# A helical minibinder on the surface of RpfG

The surface that the binder covered was a largely nonpolar patch formed by helices of RpfG, a cyclic di-GMP phosphodiesterase response regulator from Clostridia. Leucine, valine and alanine side chains made up much of it, with polar and charged groups among and around them. The binder, a miniprotein of 67 residues, met this patch with its first and third helices.

Target sequence: MLWNLTLALFYVLLARDRVTAIHCKNVAKYAAAIGNVLGLSPEEIKEVYIASLLHDVGKIGLPDRLLKTTRKYTRWEKQMVQQHVVIGRNLLASLGFSKAIVDGVYYHHERYDGMGYIKGLIGDQIPLFGRIIAIADTFDALTSKRPYRDPLPVHQAIGILKDSNGQFDPELLKCFLQSVELLRIDVR

Starting binder sequence: SDVERLLRAVLAVLEFLTRYFGDDDLFRAFRRFRRRVVRRGIDSEDEIKRAVQEFFDEVERLRRRRR

Predicted complex (target, then binder):
Amino acid sequence: MLWNLTLALFYVLLARDRVTAIHCKNVAKYAAAIGNVLGLSPEEIKEVYIASLLHDVGKIGLPDRLLKTTRKYTRWEKQMVQQHVVIGRNLLASLGFSKAIVDGVYYHHERYDGMGYIKGLIGDQIPLFGRIIAIADTFDALTSKRPYRDPLPVHQAIGILKDSNGQFDPELLKCFLQSVELLRIDVR
Amino acid sequence: SDVERLLRAVLAVLEFLTRYFGDDDLFRAFRRFRRRVVRRGIDSEDEIKRAVQEFFDEVERLRRRRR
């Protein structure tokens, strides 16, 4: 039952915003790899995969203008876009997804240094799945082809992650770097 | 069937979105989607994906008319 809801939400996201849906699929792969190196149980790996696959699902509730613009957002537009984590939280909680999955979606834009959104949580206050997704999300954003940006080579993306200056959980970043070597991630 | 289960889940998701946002354009688009699904007898994933795309196209069309 939960998997049918997950697929339904993913197909709704895919229909709403194909680029975002493809991004989410990649992030789910990377998040599961981090979870595997971290030693999460098979059930926890399934949950972080689902949380990652659906992490941007709240974007289905945003106006087309915000999803499709190539212009720089105004301050108000940035605040509206940030609501995708609130919308996603509310959708998944109402549909009966686990707290771990819902928290992963809600907190995936928190920064380990406390400078993120929506709550500004610091360090280990950020739920584990939120910390995992933050790394996977940033890596895919750097290494995937985007409408107005060429992908970076994996080694440059890794350099940027390492130079993030407290943005990511350092233990989870180490797990991600190990997963890149084990899985031979190549995004050329 | 697996397609029928997925379609029921999609219907549940779209109905939830319609109620959550409380938007008249979403309600009208959802009613049209539901009628279409029943009439056409959708029985493949590709048909489900297309029907969902038509739902969002209809919402956008209705919103443009209200300008």
């Amino acid at each position: 039952m939960l998997w049918n809801l997950t697929l339904a939400l993913f197909y709704v996201l895919l229909a709403r915003d194909r680029v975002t849906a493809i991004h989410c699929k990649n992030v789910a792969k990377y998040a599961a790899a981090i979870g595997n190196v971290l030693g999460l149980s098979p059930e926890e790996i399934k949950e972080v995969y689902i949380a990652s696959l659906l992490h941007d699902v709240g974007k289905i509730g945003l106006p087309d203008r915000l999803l499709k613009t190539t212009r720089k957002y105004t301050r108000w537009e940035k605040q509206m876009v940030q609501q995708h984590v609130v919308i996603g939280r509310n959708l998944l909680a109402s549909l009966g997804f686990s707290k771990a999955i819902v928290d992963g979606v809600y907190y995936h834009h928190e920064r380990y240094d406390g400078m993120g959104y929506i709550k500004g949580l610091i360090g280990d206050q950020i739920p584990l799945f939120g910390r995992i997704i933050a790394i996977a999300d940033t890596f895919d954003a750097l290494t995937s082809k985007r409408p107005y940006r060429d992908p970076l080579p994996v080694h440059q993306a890794i350099g940027i992650l390492k130079d993030s200056n407290g943005q990511f959980d350092p233990e989870l970043l180490k797990c991600f770097l190990q997963s890149v070597e084990l899985l031979r991630i190549d995004v050329r | 069937s697996d397609v029928e289960r997925l379609l029921r889940a999609v219907l549940a998701v779209l109905e939830f979105l319609t109620r959550y946002f409380g938007d008249d354009d979403l309600f009208r688009a959802f009613r049209r989607f539901r009628r279409r699904v029943v009439r056409r007898g959708i029985d493949s994933e590709d048909e489900i994906k297309r029907a969902v795309q038509e739902f969002f196209d209809e919402v956008e069309r209705l919103r443009r008319r209200r300008r």

Every structure and every effect on binding described here was predicted by computation, and none was measured. In each round, one or more mutations were made in the parent, meaning the best design up to that point, and the variant was compared with it.

## The third helix

In the first round, the V59W variant's predicted engagement with the target intensified. The binder's Val59 had made no stable contact, and the larger tryptophan only grazed the target's Arg16. Nearby, the binder's Arg63 gained a salt bridge to the target's Asp64. The benefit may therefore have come as much from settling this charged region as from the indole ring's own contact. The variant became the parent.

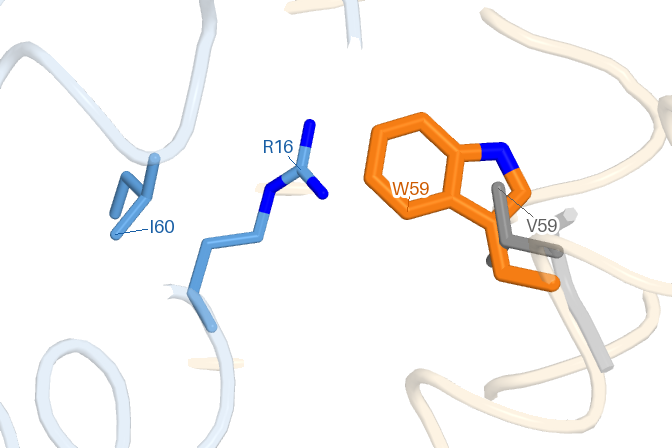
V59W beside the target's Arg16 and Ile60, with the old side chain in gray, the new one in orange and target residues in blue. Only one of the repeated predictions is pictured each time, with dashes for its possible hydrogen bonds; the text follows the consensus of the predictions, so the two can differ.

The modelled grip of the next variant, E45Y+F56W, loosened. The binder's Glu45 had both lain against the target's Tyr11 and hydrogen-bonded to it, whereas tyrosine kept only the packing. Trp56 retained the phenylalanine's contacts with the target's Val12, Ala15 and Arg16, reached Ile60, and formed a hydrogen bond to the backbone of Val12. Smaller contacts shifted elsewhere, including the loss of one between the binder's Ala9 and the target's Leu5. The lost bond to Tyr11 was a plausible cost, but the two mutations could not be judged separately, and neither was kept.

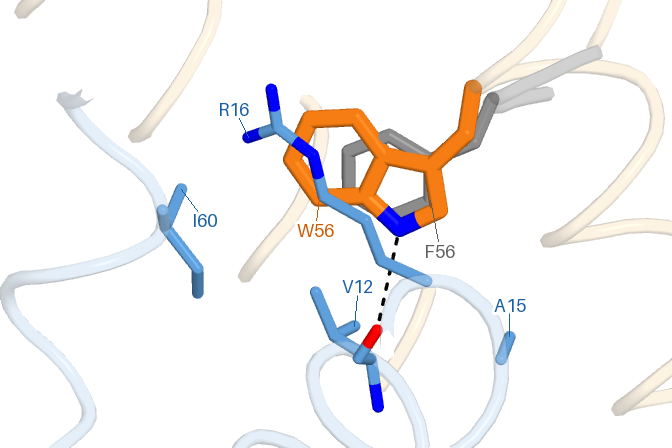
F56W among the target's Val12, Ala15, Arg16 and Ile60.

## Along the first helix

Applied to the parent in the third round, L6H strongly disfavored predicted binding. The binder's Leu6 had nestled against the target's Leu7, Ala8 and Tyr11. With histidine there, the binder could not be placed reliably, so no new contacts could be described. A polar, flat ring was probably a poor substitute for leucine on this nonpolar surface, and the parent stayed as it was.

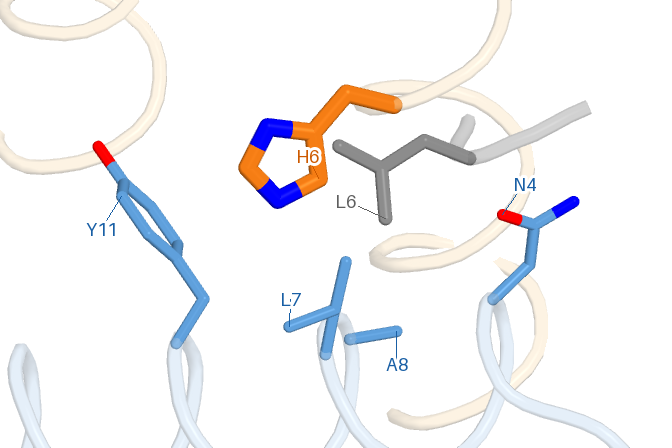
L6H with the target's Asn4, Leu7, Ala8 and Tyr11.

Computed binding by the Y20M variant trailed that of the parent. The binder's Tyr20 had rested on the target's Asn90 and shared a hydrogen bond with it. Methionine touched both Asn90 and Leu91 but gave up the bond. Its flexible chain apparently gained too little from the added packing to repay that loss, and it was dropped.

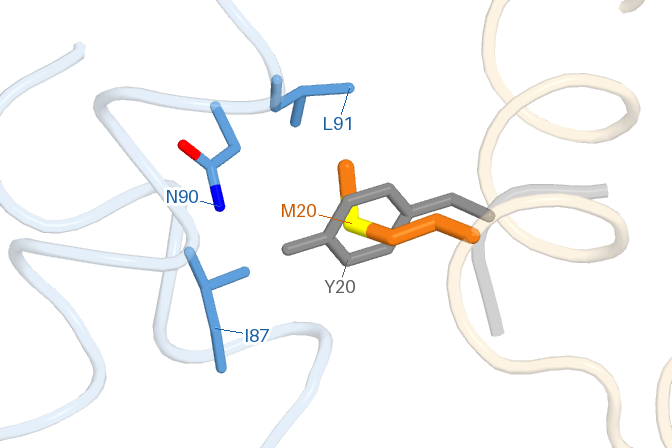
Y20M near the target's Ile87, Asn90 and Leu91.

## Outlying positions and the surroundings of the target's Tyr11

The predicted effect of R8Q+V38R on binding, in the fifth round, was favorable. Neither binder position, one in the first helix and one in the second, held a lasting contact with the target before or after. The contacts thus offered no explanation, and neither mutation could be credited alone. Both passed into the new parent.

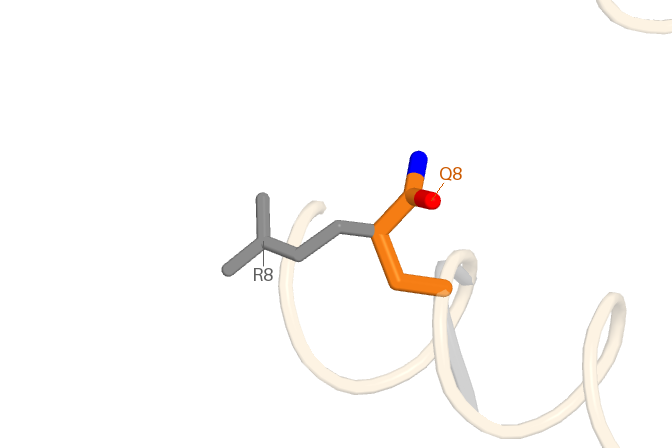
R8Q, with no target residue near enough to be drawn.

Once E45V was made, the modelled interaction with the target was undermined. Valine still lay against the target's Tyr11, but its hydrocarbon side chain could not accept a hydrogen bond as glutamate had. Some packing was gained and some lost elsewhere, and the salt bridge between the binder's Arg63 and the target's Asp64 disappeared. Both replacements of Glu45 had now lost the bond to Tyr11 in variants that fared worse, which suggested that packing alone was insufficient here. Glu45 was retained.

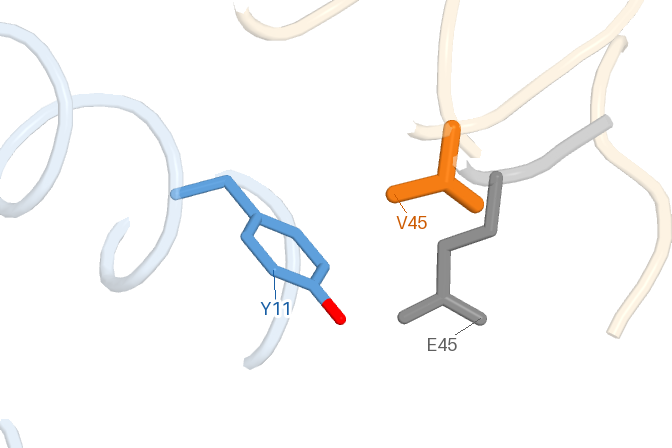
E45V next to the target's Tyr11.

In the seventh round, the Y20I+V52L variant was predicted to engage the target more strongly. In the third helix, the binder's Val52 had touched the target's Val12, and the longer leucine reached Tyr11 as well. Ile20 gave up the hydrogen bond to the target's Asn90 and only brushed Leu91, while the binder's Gln53 lost contact with the target's Ala15.

Fuller packing at position 52 might have outweighed a loss at position 20, or isoleucine might have suited that position better than methionine had. The pair could not distinguish these readings, although it did show that the bond to Asn90 was dispensable in this combination. Both mutations were carried forward.

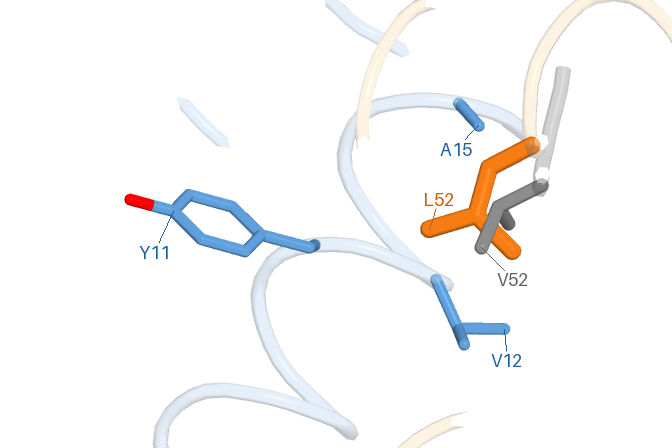
V52L beside the target's Tyr11, Val12 and Ala15.

## The binder's loop, its second helix and the target's Leu91

The computed grip of the G41P variant neither tightened nor loosened appreciably. Binder position 41 lay in a loop, and neither glycine nor proline made a stable contact with the target. Proline restricts the backbone far more than glycine does, but the loop seemed to tolerate it. The parent was unchanged.

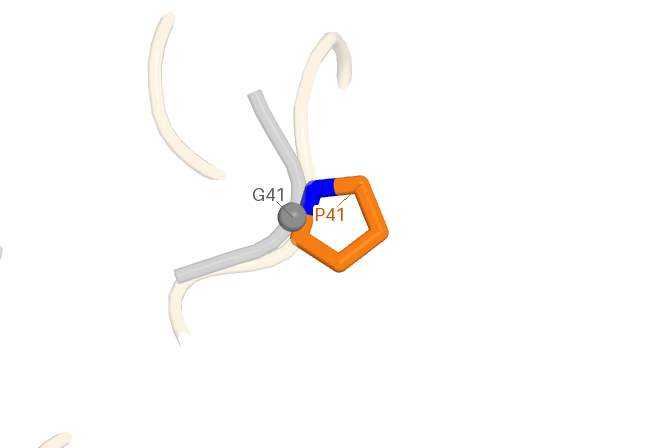
G41P, with no target residue within drawing range.

F16V, applied to the parent in the ninth round, favored modelled binding. In the first helix, the binder's Phe16 had covered the target's Leu91, Ser94 and Leu95. Valine kept both leucines and let go of the serine. The binder's Ile20 now packed against the target's Asn90, and its Phe56 against Ile60, although a salt bridge from the binder's Glu60 to the target's Lys68 was lost. The smaller side chain may have allowed the helices to seat more closely. This variant became the parent.

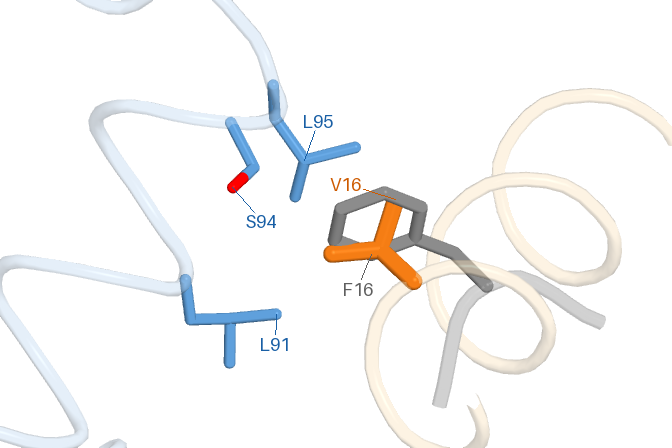
F16V facing the target's Leu91, Ser94 and Leu95.

Predicted binding by the R28E+D43E variant resembled that of the parent. The first mutation reversed a charge in the binder's second helix, and the second lengthened an acidic side chain in the loop. Neither position contacted the target consistently in either form, which fitted the lack of a clear effect. The pair was not adopted.

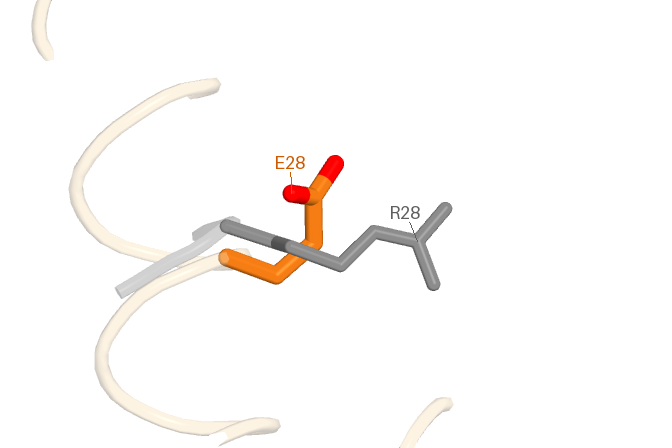
R28E, with no target residue close enough to appear.

## The nonpolar patch and its borders

For L52N, in the eleventh round, the computed effect on binding was strongly unfavorable. The binder's Leu52 had spanned the target's Tyr11 and Val12, but asparagine touched only Val12. Valine had also touched only Val12 in an earlier parent, so shorter reach was probably not the whole cause. Burying an amide against a nonpolar surface costs it hydrogen bonds to water, and that likely added to the penalty. Leucine stayed.

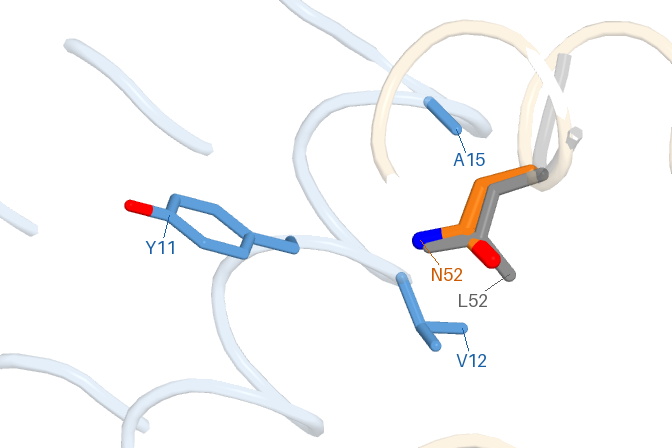
L52N with the target's Tyr11, Val12 and Ala15.

With L6K in place, the predicted interaction was severely undermined. Where the binder's Leu6 had packed against the target's Leu7, Ala8 and Tyr11, lysine merely skimmed Asn4, Leu7 and Tyr11. Together with the histidine result, this suggested that the site needed a snug nonpolar side chain and accommodated polar or charged ones poorly. The mutation was discarded.

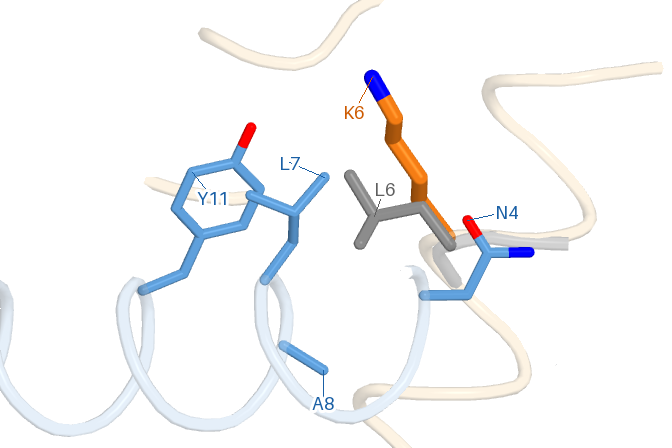
L6K near the target's Asn4, Leu7, Ala8 and Tyr11.

In the thirteenth round, the R63L variant's modelled engagement faded sharply. The binder's Arg63 had formed a salt bridge with the target's Asp64, despite lying near the like-charged Arg16. Leucine removed both interactions and made only a glancing contact with the target's Pro63. The binder's Glu60 gained a salt bridge to the target's Arg16 and some packing was added, while the binder's Phe21 lost the target's Ile87. These gains evidently fell short, which implied that the bridge to Asp64 was worth more than relief from the repulsion. Arg63 was kept.

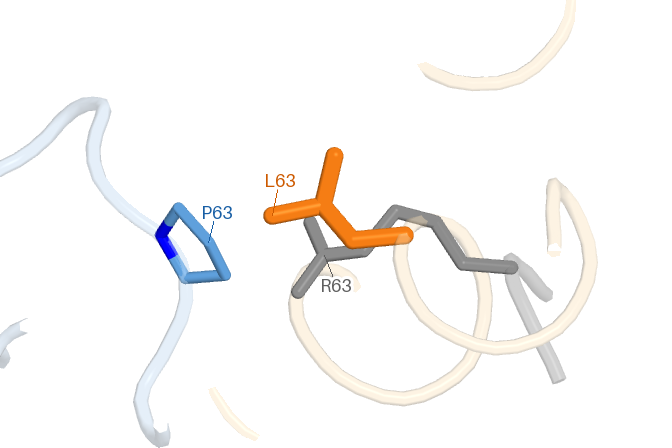
R63L beside the target's Pro63, with the old binder superimposed on the new pose.

The R5H variant was predicted to grip the target about as firmly as the parent did. Arginine and histidine at binder position 5 each made only light contact with the target's Asn4. Although adjacent to Leu6, this position appeared too peripheral for the exchange to matter, and the parent was retained.

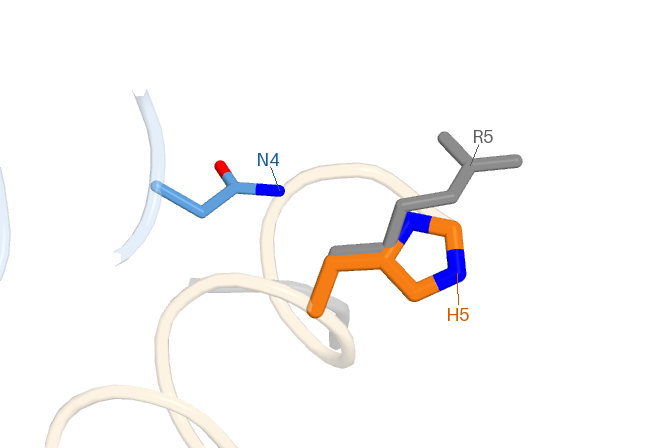
R5H next to the target's Asn4.

Introduced into the parent, V13M heavily disfavored computed binding. The binder's Val13 had sat against the target's Leu9, in the middle of the first helix's contact face. The methionine variant yielded no dependable arrangement of the complex. Since both residues are nonpolar, the longer chain may simply have lacked room, though no contacts were available to confirm this. Valine remained.

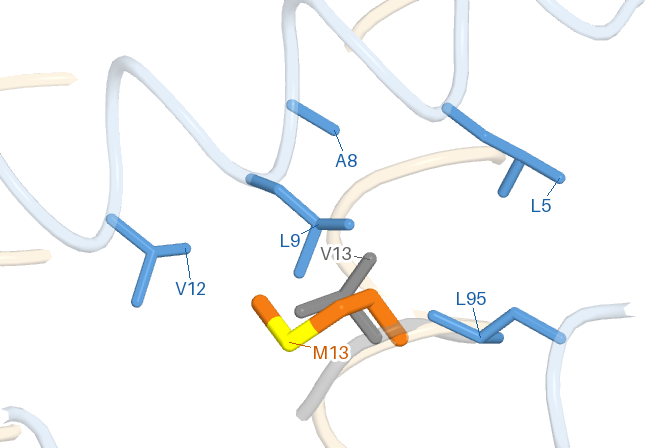
V13M among the target's Leu5, Ala8, Leu9, Val12 and Leu95.

## The whole interface

The best design was the one formed in the ninth round, carrying R8Q+F16V+Y20I+V38R+V52L+V59W. It was predicted to bind far better than the starting design, and its interface was modelled with confidence.

Final binder sequence: SDVERLLQAVLAVLEVLTRIFGDDDLFRAFRRFRRRVRRRGIDSEDEIKRALQEFFDEWERLRRRRR

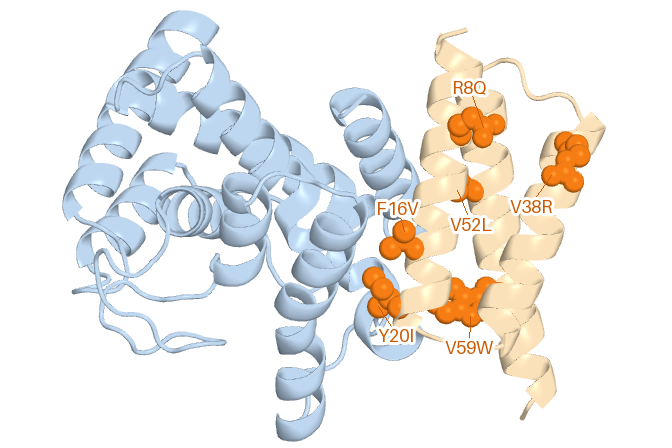
The final complex, with the target in pale blue, the binder in pale orange and side chains that differ from the start as orange spheres.

The predictions favored nonpolar side chains of well-matched size along the binder's first helix: leucine at position 6 against the target's Leu7, Ala8 and Tyr11, valine at 13 against Leu9, and valine rather than phenylalanine at 16 against Leu91 and Leu95. The binder's Ala9, Val10, Leu14, Leu17 and Phe21 extended this face but were never varied. On the third helix, the binder's Leu52 and Phe56 covered the region around the target's Val12, and tryptophan was preferred to valine at 59. Ile20 and Leu52 were favored as a pair.

Two polar interactions also appeared worth preserving: the hydrogen bond from the binder's Glu45 to the target's Tyr11, and the salt bridge from the binder's Arg63 to the target's Asp64. The predictions argued against trading either for nonpolar contact, against polar or charged residues at binder position 6, against asparagine at 52, and against methionine at 13 or 20.